Designing a minibinder for a SigE family sigma factor

The target is a SigE family RNA polymerase sigma factor.

Target sequence: MREQPDYVAYVRERSPRLLRTAYLLCRDWALAEDLLQATLVKAWRAWRRIEADPDPYVYRILVNTHASWTRRRWRGERPTERPADGPDPADGIGAAEDKAVLWDALGRLPHRQRATVVLRFFEDLSEPQVAAALGCSVGTVKSQTSKALAKLRVDPSVLASASREGE

Starting binder: MAEEIFKILKKLKEEGKFEKVKKIFEKAMEDDDSDFRAAMKVLYFAFYQPEEDLKRGVELLDDESLEKFLKILKEN

Predicted structure:
């Protein structure tokens, strides 16, 4: 009964997707790789206790580890001068679609709002699942999602459907 | 395949063809495979980042995703 999923096979199969999720959280491939590595080490330590699908637990570890790092590193302590110099256009309306992407707007979100959007729209987690991963209420997930989407200046269906993304 | 995709995307970006790139990614996001759509959302975001980030994003696609996206690029 305690036939646990194969850790090595899981890592091989899921690492690319987890790394992409980490990239959206960290906005930096090198930090995302570090976050993934730390997450997988923690998952390995807990692996014997995981008797069902590992994904929910691994994503929770990923988000929690990222949150812990954000609290320790001082916000903005080293933006590292990403010269992407988002064109910092006055608004995010049509100009954002032409020059600055949703990526710049995503990177400007507070960390919790960014995690909420990433889990809701890239991992297709339900609001209760996101609430569990973030350690907050469903109402908080709803409000954080609304605030994040307003800052991104996109309709929620645009993230789920390319047809609304045009303008 | 990764090198070819990166070079195509780099050229489109250098030529300022952002509307064409948007249409390419919109087509990719119509795919039936949710994992492919998720990967394309991330790659589209990486497209607007420094060249090193875009290159890394393409290199991290699996072979199946590389084949699908290359086909879309060549058709558009």
């Amino acid at each position: 009964m305690r036939e646990q999923p194969d850790y090595v096979a899981y890592v091989r199969e899921r690492s690319p997707r987890l790394l992409r999720t980490a990239y959206l959280l960290c906005r930096d491939w090198a930090l995302a790789e570090d976050l993934l590595q730390a997450t997988l080490v923690k998952a390995w330590r807990a692996w014997r206790r995981i008797e069902a699908d590992p994904d929910p637990y691994v994503y929770r570890i990923l988000v929690n580890t990222h949150a812990s790092w954000t609290r320790r590193r001082w916000r903005g302590e080293r933006p590292t001068e990403r010269p992407a110099d988002g064109p910092d256009p006055a608004d995010g309306i049509g100009a954002a679609e032409d020059k600055a992407v949703l990526w710049d707007a995503l990177g400007r979100l507070p960390h919790r709002q960014r995690a909420t959007v990433v889990l809701r729209f890239f991992e297709d987690l339900s609001e209760p699942q996101v609430a569990a991963a973030l350690g907050c209420s469903v109402g908080t997930v709803k409000s954080q999602t609304s605030k994040a989407l307003a800052k991104l200046r996109v309709d929620p269906s645009v993230l789920a459907s390319a047809s609304r993304e045009g303008e | 395949m990764a090198e070819e995709i990166f070079k195509i995307l780099k050229k489109l970006k250098e030529e300022g063809k952002f509307e064409k790139v948007k249409k390419i990614f919109e087509k990719a996001m119509e795919d039936d495979d949710s994992d492919f759509r998720a990967a394309m959302k991330v790659l589209y975001f990486a497209f607007y980042q420094p060249e090193e980030d875009l290159k890394r994003g393409v290199e991290l696609l699996d072979d199946e995703s590389l084949e699908k996206f290359l086909k879309i690029l060549k058709e558009n």

Every structure and outcome here reflects a computer model's view of the interface, and none is a laboratory measurement.

Problem. The starting binder is the first reference. What happens with isoleucine in place of Ala38, in its third helix?

Solution. The edit is predicted to be deleterious and is dropped. Ala38 has no lasting contact with the target, and with isoleucine the model cannot place the binder reliably. Isoleucine branches right beside the backbone, which may be an awkward shape here.

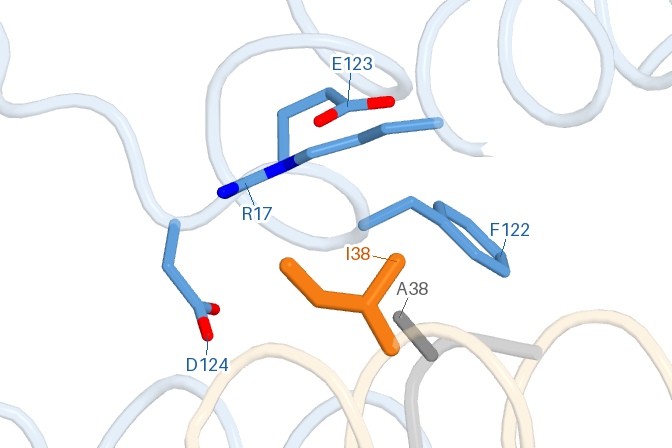
Isoleucine in place of Ala38 near Arg17, Phe122 and Glu123, with the old side chain gray, the new one orange and target residues blue. Dashes in these pictures mark polar contacts in a single prediction; the description keeps to bonds found in a majority of the models.

Problem. How does tyrosine in place of Arg56, in the fourth helix, fare?

Solution. It underperforms in silico, so arginine stays. Arg56 lies against the target's Trp29 and forms a salt bridge with its Glu33. Tyrosine has no charge to offer that glutamate, which may be why the binder's position becomes uncertain.

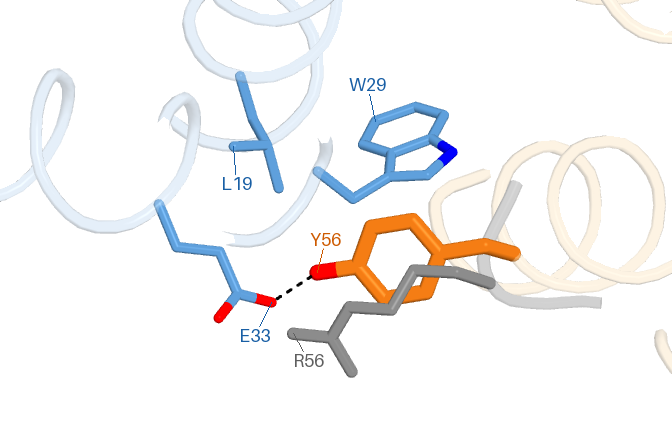
Tyrosine in place of Arg56, with the target's Leu19, Trp29 and Glu33.

Problem. Back in the third helix, what about isoleucine in place of Ala39?

Solution. This variant scores far below the reference. Ala39 rests against the target's Arg20, whereas the isoleucine variant has no dependable docking position. The space probably admits a methyl group and little more.

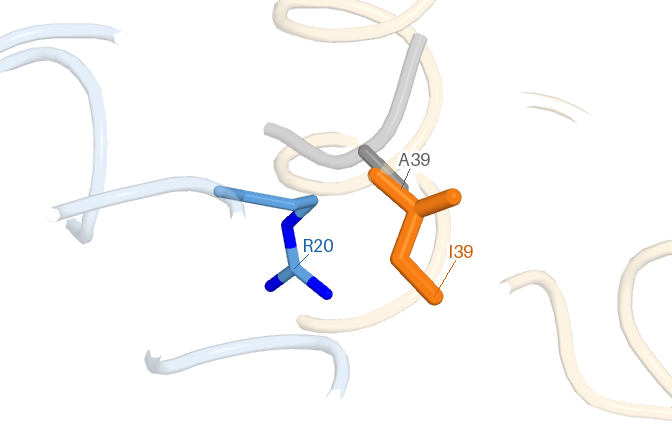
Isoleucine in place of Ala39, beside the target's Arg20.

Problem. And aspartate in place of Ala39?

Solution. By the model, it is less likely to bind. Aspartate could in principle pair with the target's Arg20, but no trustworthy complex emerges. Both replacements are larger than alanine, suggesting that size matters more here than charge. Ala39 stays.

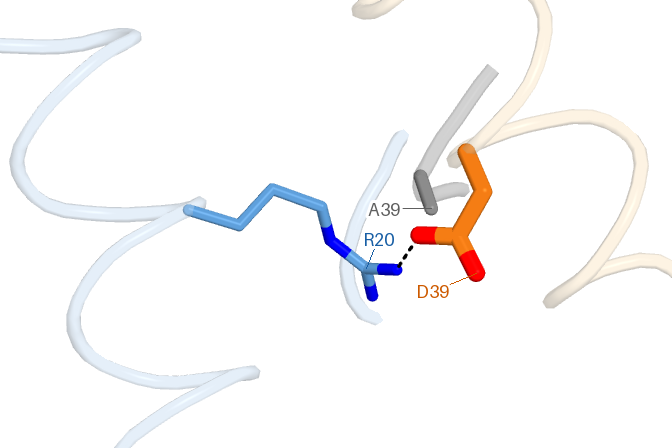
Aspartate in place of Ala39, beside the target's Arg20.

Problem. What follows from threonine in place of Val42, one turn further along?

Solution. The edit is predicted to be beneficial, and this design becomes the reference. Valine touches the target's Arg20 and Tyr23, while threonine touches Arg20 and Leu24. Trading a methyl for a hydroxyl preserves the shape and may suit the partly polar surroundings, though no new hydrogen bond appears.

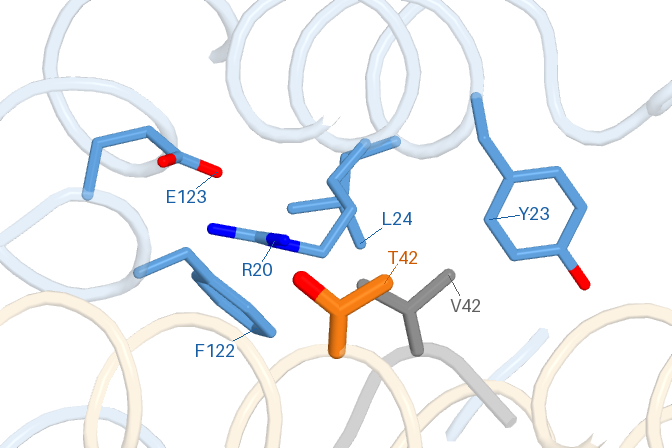
Threonine in place of Val42, with the target's Arg20, Tyr23 and Leu24.

Problem. What does alanine in place of Leu60 do in the fourth helix?

Solution. It is predicted to be neutral, and the reference keeps leucine. Leu60 meets the target's Leu19 and Trp29, whereas alanine reaches only Trp29. The hydrophobic contact with Leu19 seems dispensable.

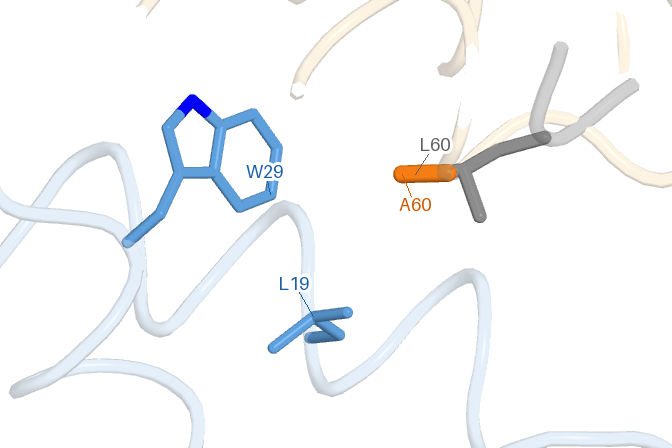
Alanine in place of Leu60, with the target's Leu19 and Trp29.

Problem. How does phenylalanine in place of Ala38 compare?

Solution. It far outperforms the reference in silico and is carried forward. Alanine only grazes the target, but the ring nestles among the target's Arg17, Arg20, Thr21, Leu24, Phe122 and Glu123. It plausibly fills a hollow without isoleucine's early branch.

The binder also shifts. Its Leu60 gains contact with the target's Pro16 and Arg20, including a backbone hydrogen bond to the latter. Its Asp35 gives up a salt bridge to Arg20, and its Asp53 stops leaning on the target's Tyr23.

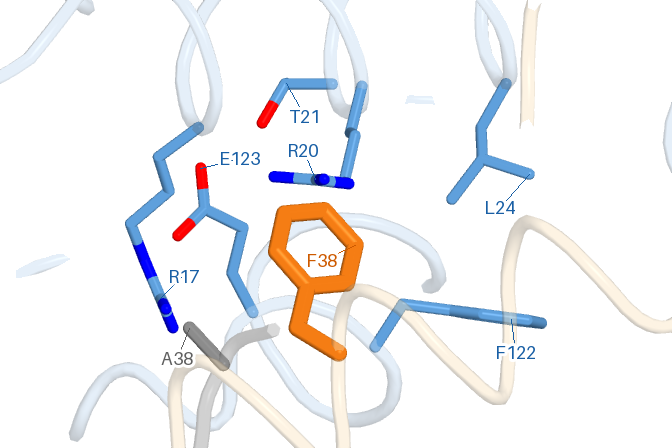
Phenylalanine in place of Ala38, with the target's Arg17, Arg20, Thr21, Leu24, Phe122 and Glu123.

Problem. What would you expect from glutamate in place of Thr42?

Solution. The edit is expected to reduce affinity sharply, so threonine stays. In the current reference Thr42 sits against the target's Arg20, Tyr23 and Trp29, and with glutamate the model finds no convincing arrangement. A site that takes valine and threonine may be too confined for a longer, charged side chain.

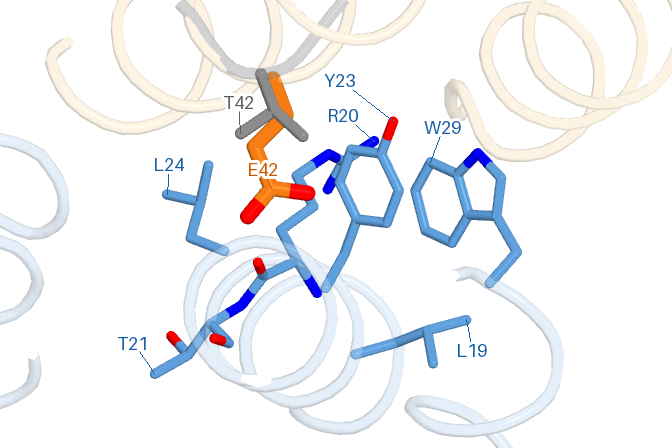
Glutamate in place of Thr42, laid onto the earlier design's pose, with the target's Arg20, Tyr23 and Trp29.

Problem. What about glycine in place of Asp53, in the fourth helix?

Solution. It scores below the reference and is set aside. Glycine keeps the backbone hydrogen bond with the target's Trp29 but loses aspartate's packing against that residue. The missing side chain, and perhaps a looser helix, could account for the drop.

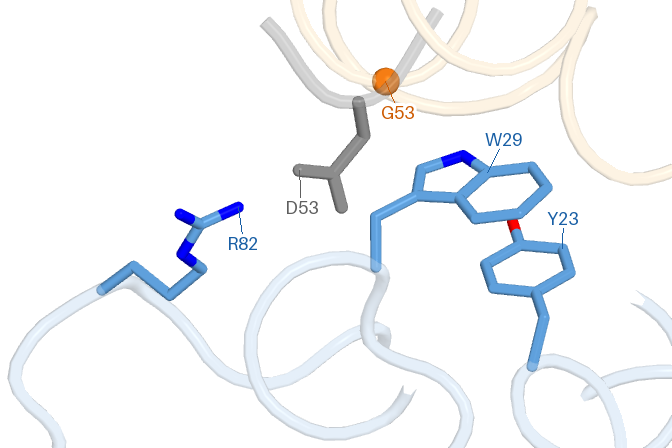
Glycine in place of Asp53, with the target's Tyr23 and Trp29.

Problem. This round puts phenylalanine in place of Leu61, in the loop after that helix. What results?

Solution. The prediction is that it is deleterious, and leucine remains. Either side chain merely brushes the target's Arg20. Elsewhere, the binder's Arg37 loses its salt bridge to the target's Asp124, and Leu60 loses its backbone hydrogen bond with Arg20. The ring may disturb the binder's fit without adding useful contact.

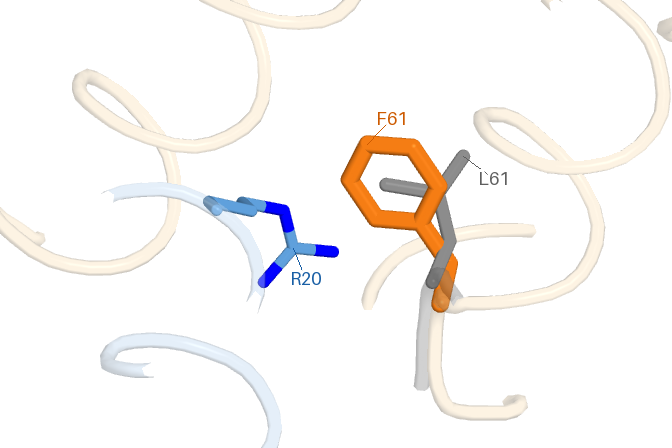
Phenylalanine in place of Leu61, near the target's Arg20.

Problem. In the second helix, what does isoleucine in place of Met29 bring?

Solution. The model rates this design more likely to bind, making it the new reference. Neither side chain holds a steady contact with the target, so the contacts do not explain the gain. An effect on the binder's own packing is one possibility.

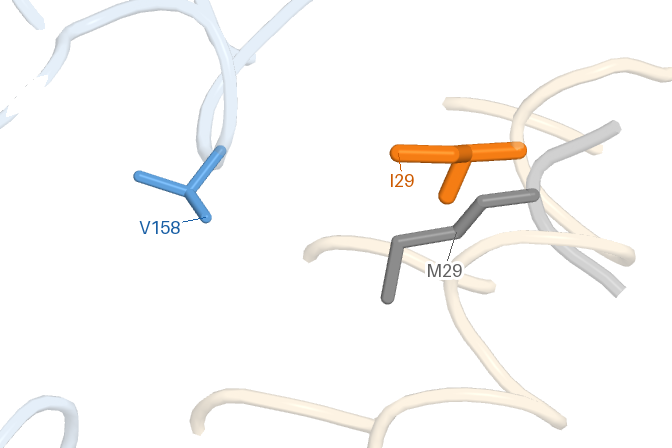
Isoleucine in place of Met29, with the target's Val158.

Problem. How about arginine in place of Phe38?

Solution. It underperforms by a wide margin in silico, and phenylalanine stays. Arginine still touches the target's Arg17 and Glu123 and hydrogen bonds to the Glu123 backbone, but it leaves Arg20, Thr21, Leu24 and Phe122 and brings a positive charge close to Arg17. Repulsion and lost hydrophobic packing probably both count.

The binder moves as well, breaking the salt bridges from its Asp35 and Arg37 to the target's Arg17 and Asp124, and parting its Tyr44 from the target's Lys99.

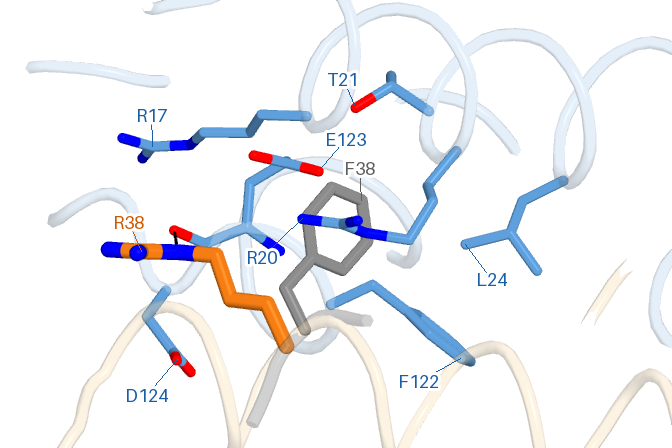
Arginine in place of Phe38, with the target's Arg17, Arg20, Phe122 and Glu123.

Problem. What is the effect of isoleucine in place of Lys13, in the first helix?

Solution. The edit is predicted to be strongly deleterious and is dropped. Lys13 has no persistent partner on the target, yet the variant cannot be positioned with confidence. The contacts offer no explanation.

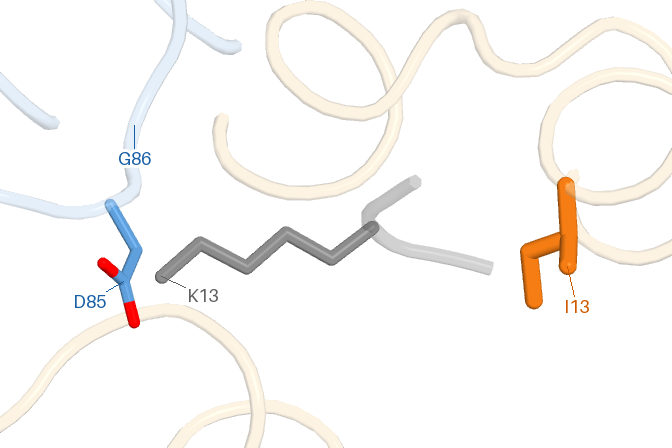
Isoleucine in place of Lys13, laid onto the earlier design's pose, with the target's Asp85 and Gly86.

Problem. And glycine in place of Lys41, in the third helix?

Solution. By the model, this variant is much less likely to bind, so lysine is retained. Lys41 hydrogen bonds to the backbone of the target's Phe121 and Leu159, lies along Phe122 and Ala160, and forms a salt bridge with Asp124. Glycine keeps none of this, the binder shifts, and its Leu60 loses the backbone hydrogen bond with the target's Arg20. Lysine's long stem and charged tip both appear useful.

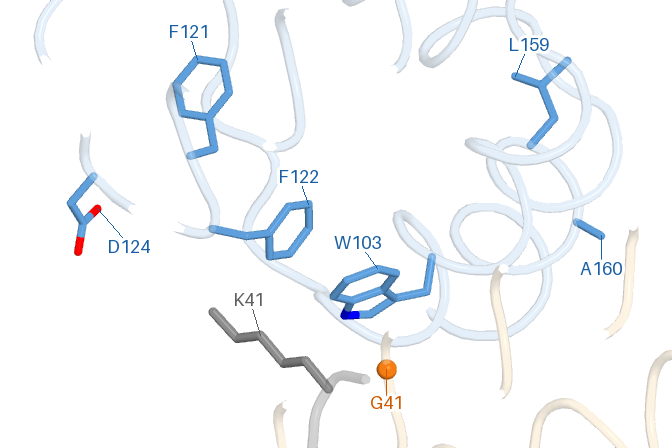
Glycine in place of Lys41, with the target's Phe121, Phe122, Asp124, Leu159 and Ala160.

Problem. Where does leucine in place of Phe38 land?

Solution. It scores about level with the reference, which keeps phenylalanine. Leucine retains the target's Arg17, Arg20 and Phe122 but lets go of Thr21, Leu24 and Glu123. Meanwhile the binder's Thr42, Tyr44 and Tyr48 gain contact with the target's Trp29, Trp103 and Ala100, respectively, which may compensate. A ring seems optional: leucine, like phenylalanine and unlike isoleucine, carries its hydrophobic bulk further from the backbone.

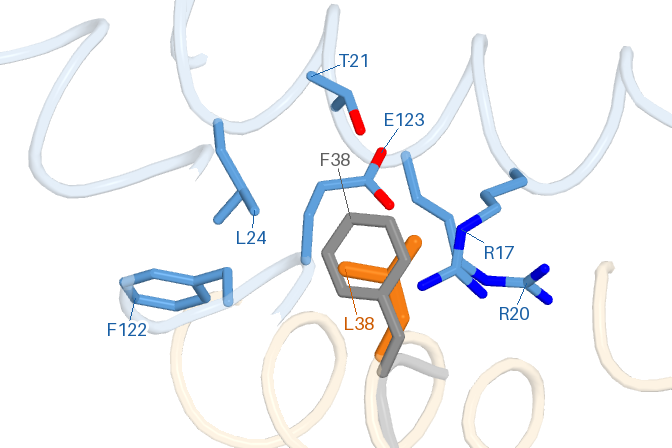
Leucine in place of Phe38, with the target's Arg17, Arg20, Leu24 and Phe122.

Problem. What happens with valine in place of Asp53?

Solution. A large loss of affinity is expected, and aspartate stays. In this reference Asp53 hydrogen bonds to the target's Tyr23, besides its packing and backbone hydrogen bond with Trp29. With valine, the model settles on no clear binding mode. Like glycine, valine lacks a polar side chain, and its branched bulk may also crowd the site.

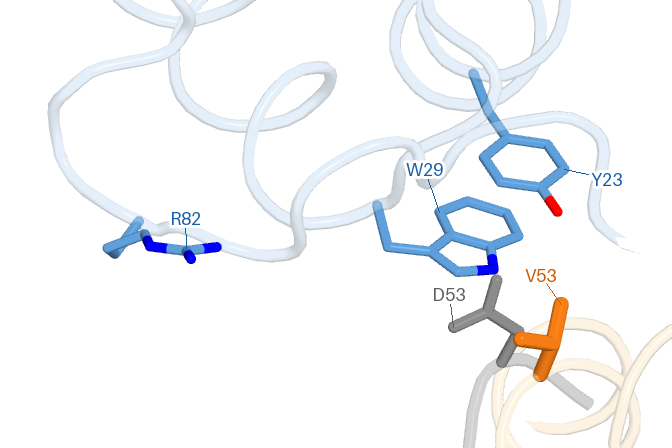
Valine in place of Asp53, with the target's Tyr23 and Trp29.

Problem. What about tryptophan in place of Gln49, in the loop after the third helix?

Solution. It scores far below the reference and is not kept. Glutamine only skims the target's Tyr23 and Trp103. Tryptophan presses against Trp103, and the binder shifts, with its Thr42 gaining contact with the target's Trp29. Making room for the large ring may cost more than these contacts return.

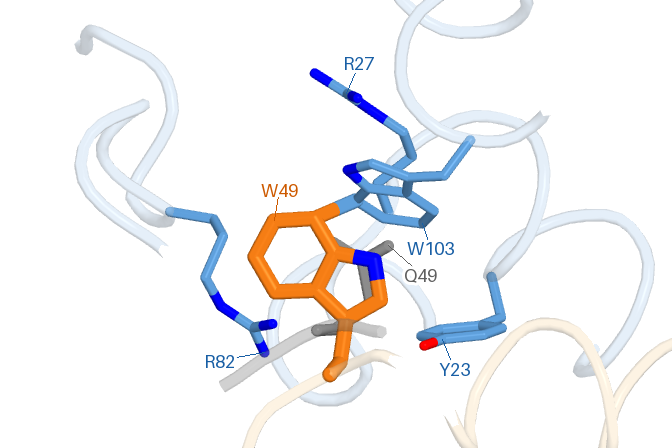
Tryptophan in place of Gln49, with the target's Tyr23 and Trp103.

The best design overall carries Ile29, Phe38 and Thr42. It scores far above the starting binder, and its interface is predicted with confidence.

Final binder: MAEEIFKILKKLKEEGKFEKVKKIFEKAIEDDDSDFRFAMKTLYFAFYQPEEDLKRGVELLDDESLEKFLKILKEN

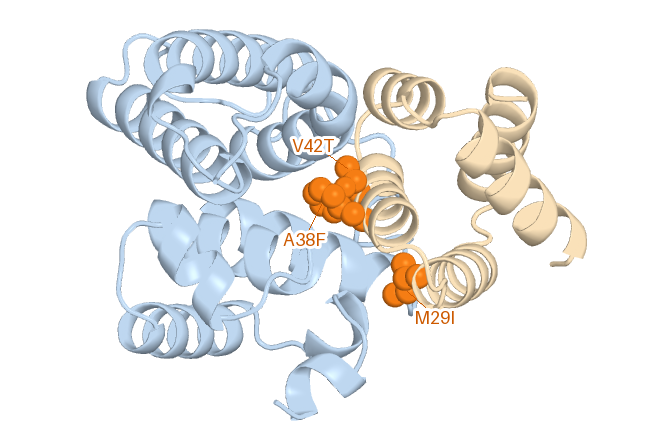
The whole final complex, with the target pale blue, the binder pale orange and the side chains that differ from the start as orange spheres.

So what does this target want? The predictions favor a binder whose third helix carries most of the interface. Position 38 does best with phenylalanine or leucine against the target's Arg17, Arg20 and Phe122. Position 39 favors a small alanine, 42 a compact threonine, and 41 a lysine reaching the target's Asp124 and nearby backbone. The binder's Tyr44, Phe45 and Tyr48 together cover the target's Tyr23, Leu24, Lys99 and Trp103, though no round tests them.

In the fourth helix, the predictions favor Asp53 and Arg56, which meet the target's Trp29 while supplying polar partners for its Tyr23 and Glu33. Position 60 tolerates alanine. Away from the interface, Ile29 and Lys13 are preferred for reasons the contacts leave open.

The model disfavors isoleucine or arginine at 38, larger side chains at 39, glutamate at 42, bulky rings at 49 and 61, and removing the charged side chains at 41, 53 and 56.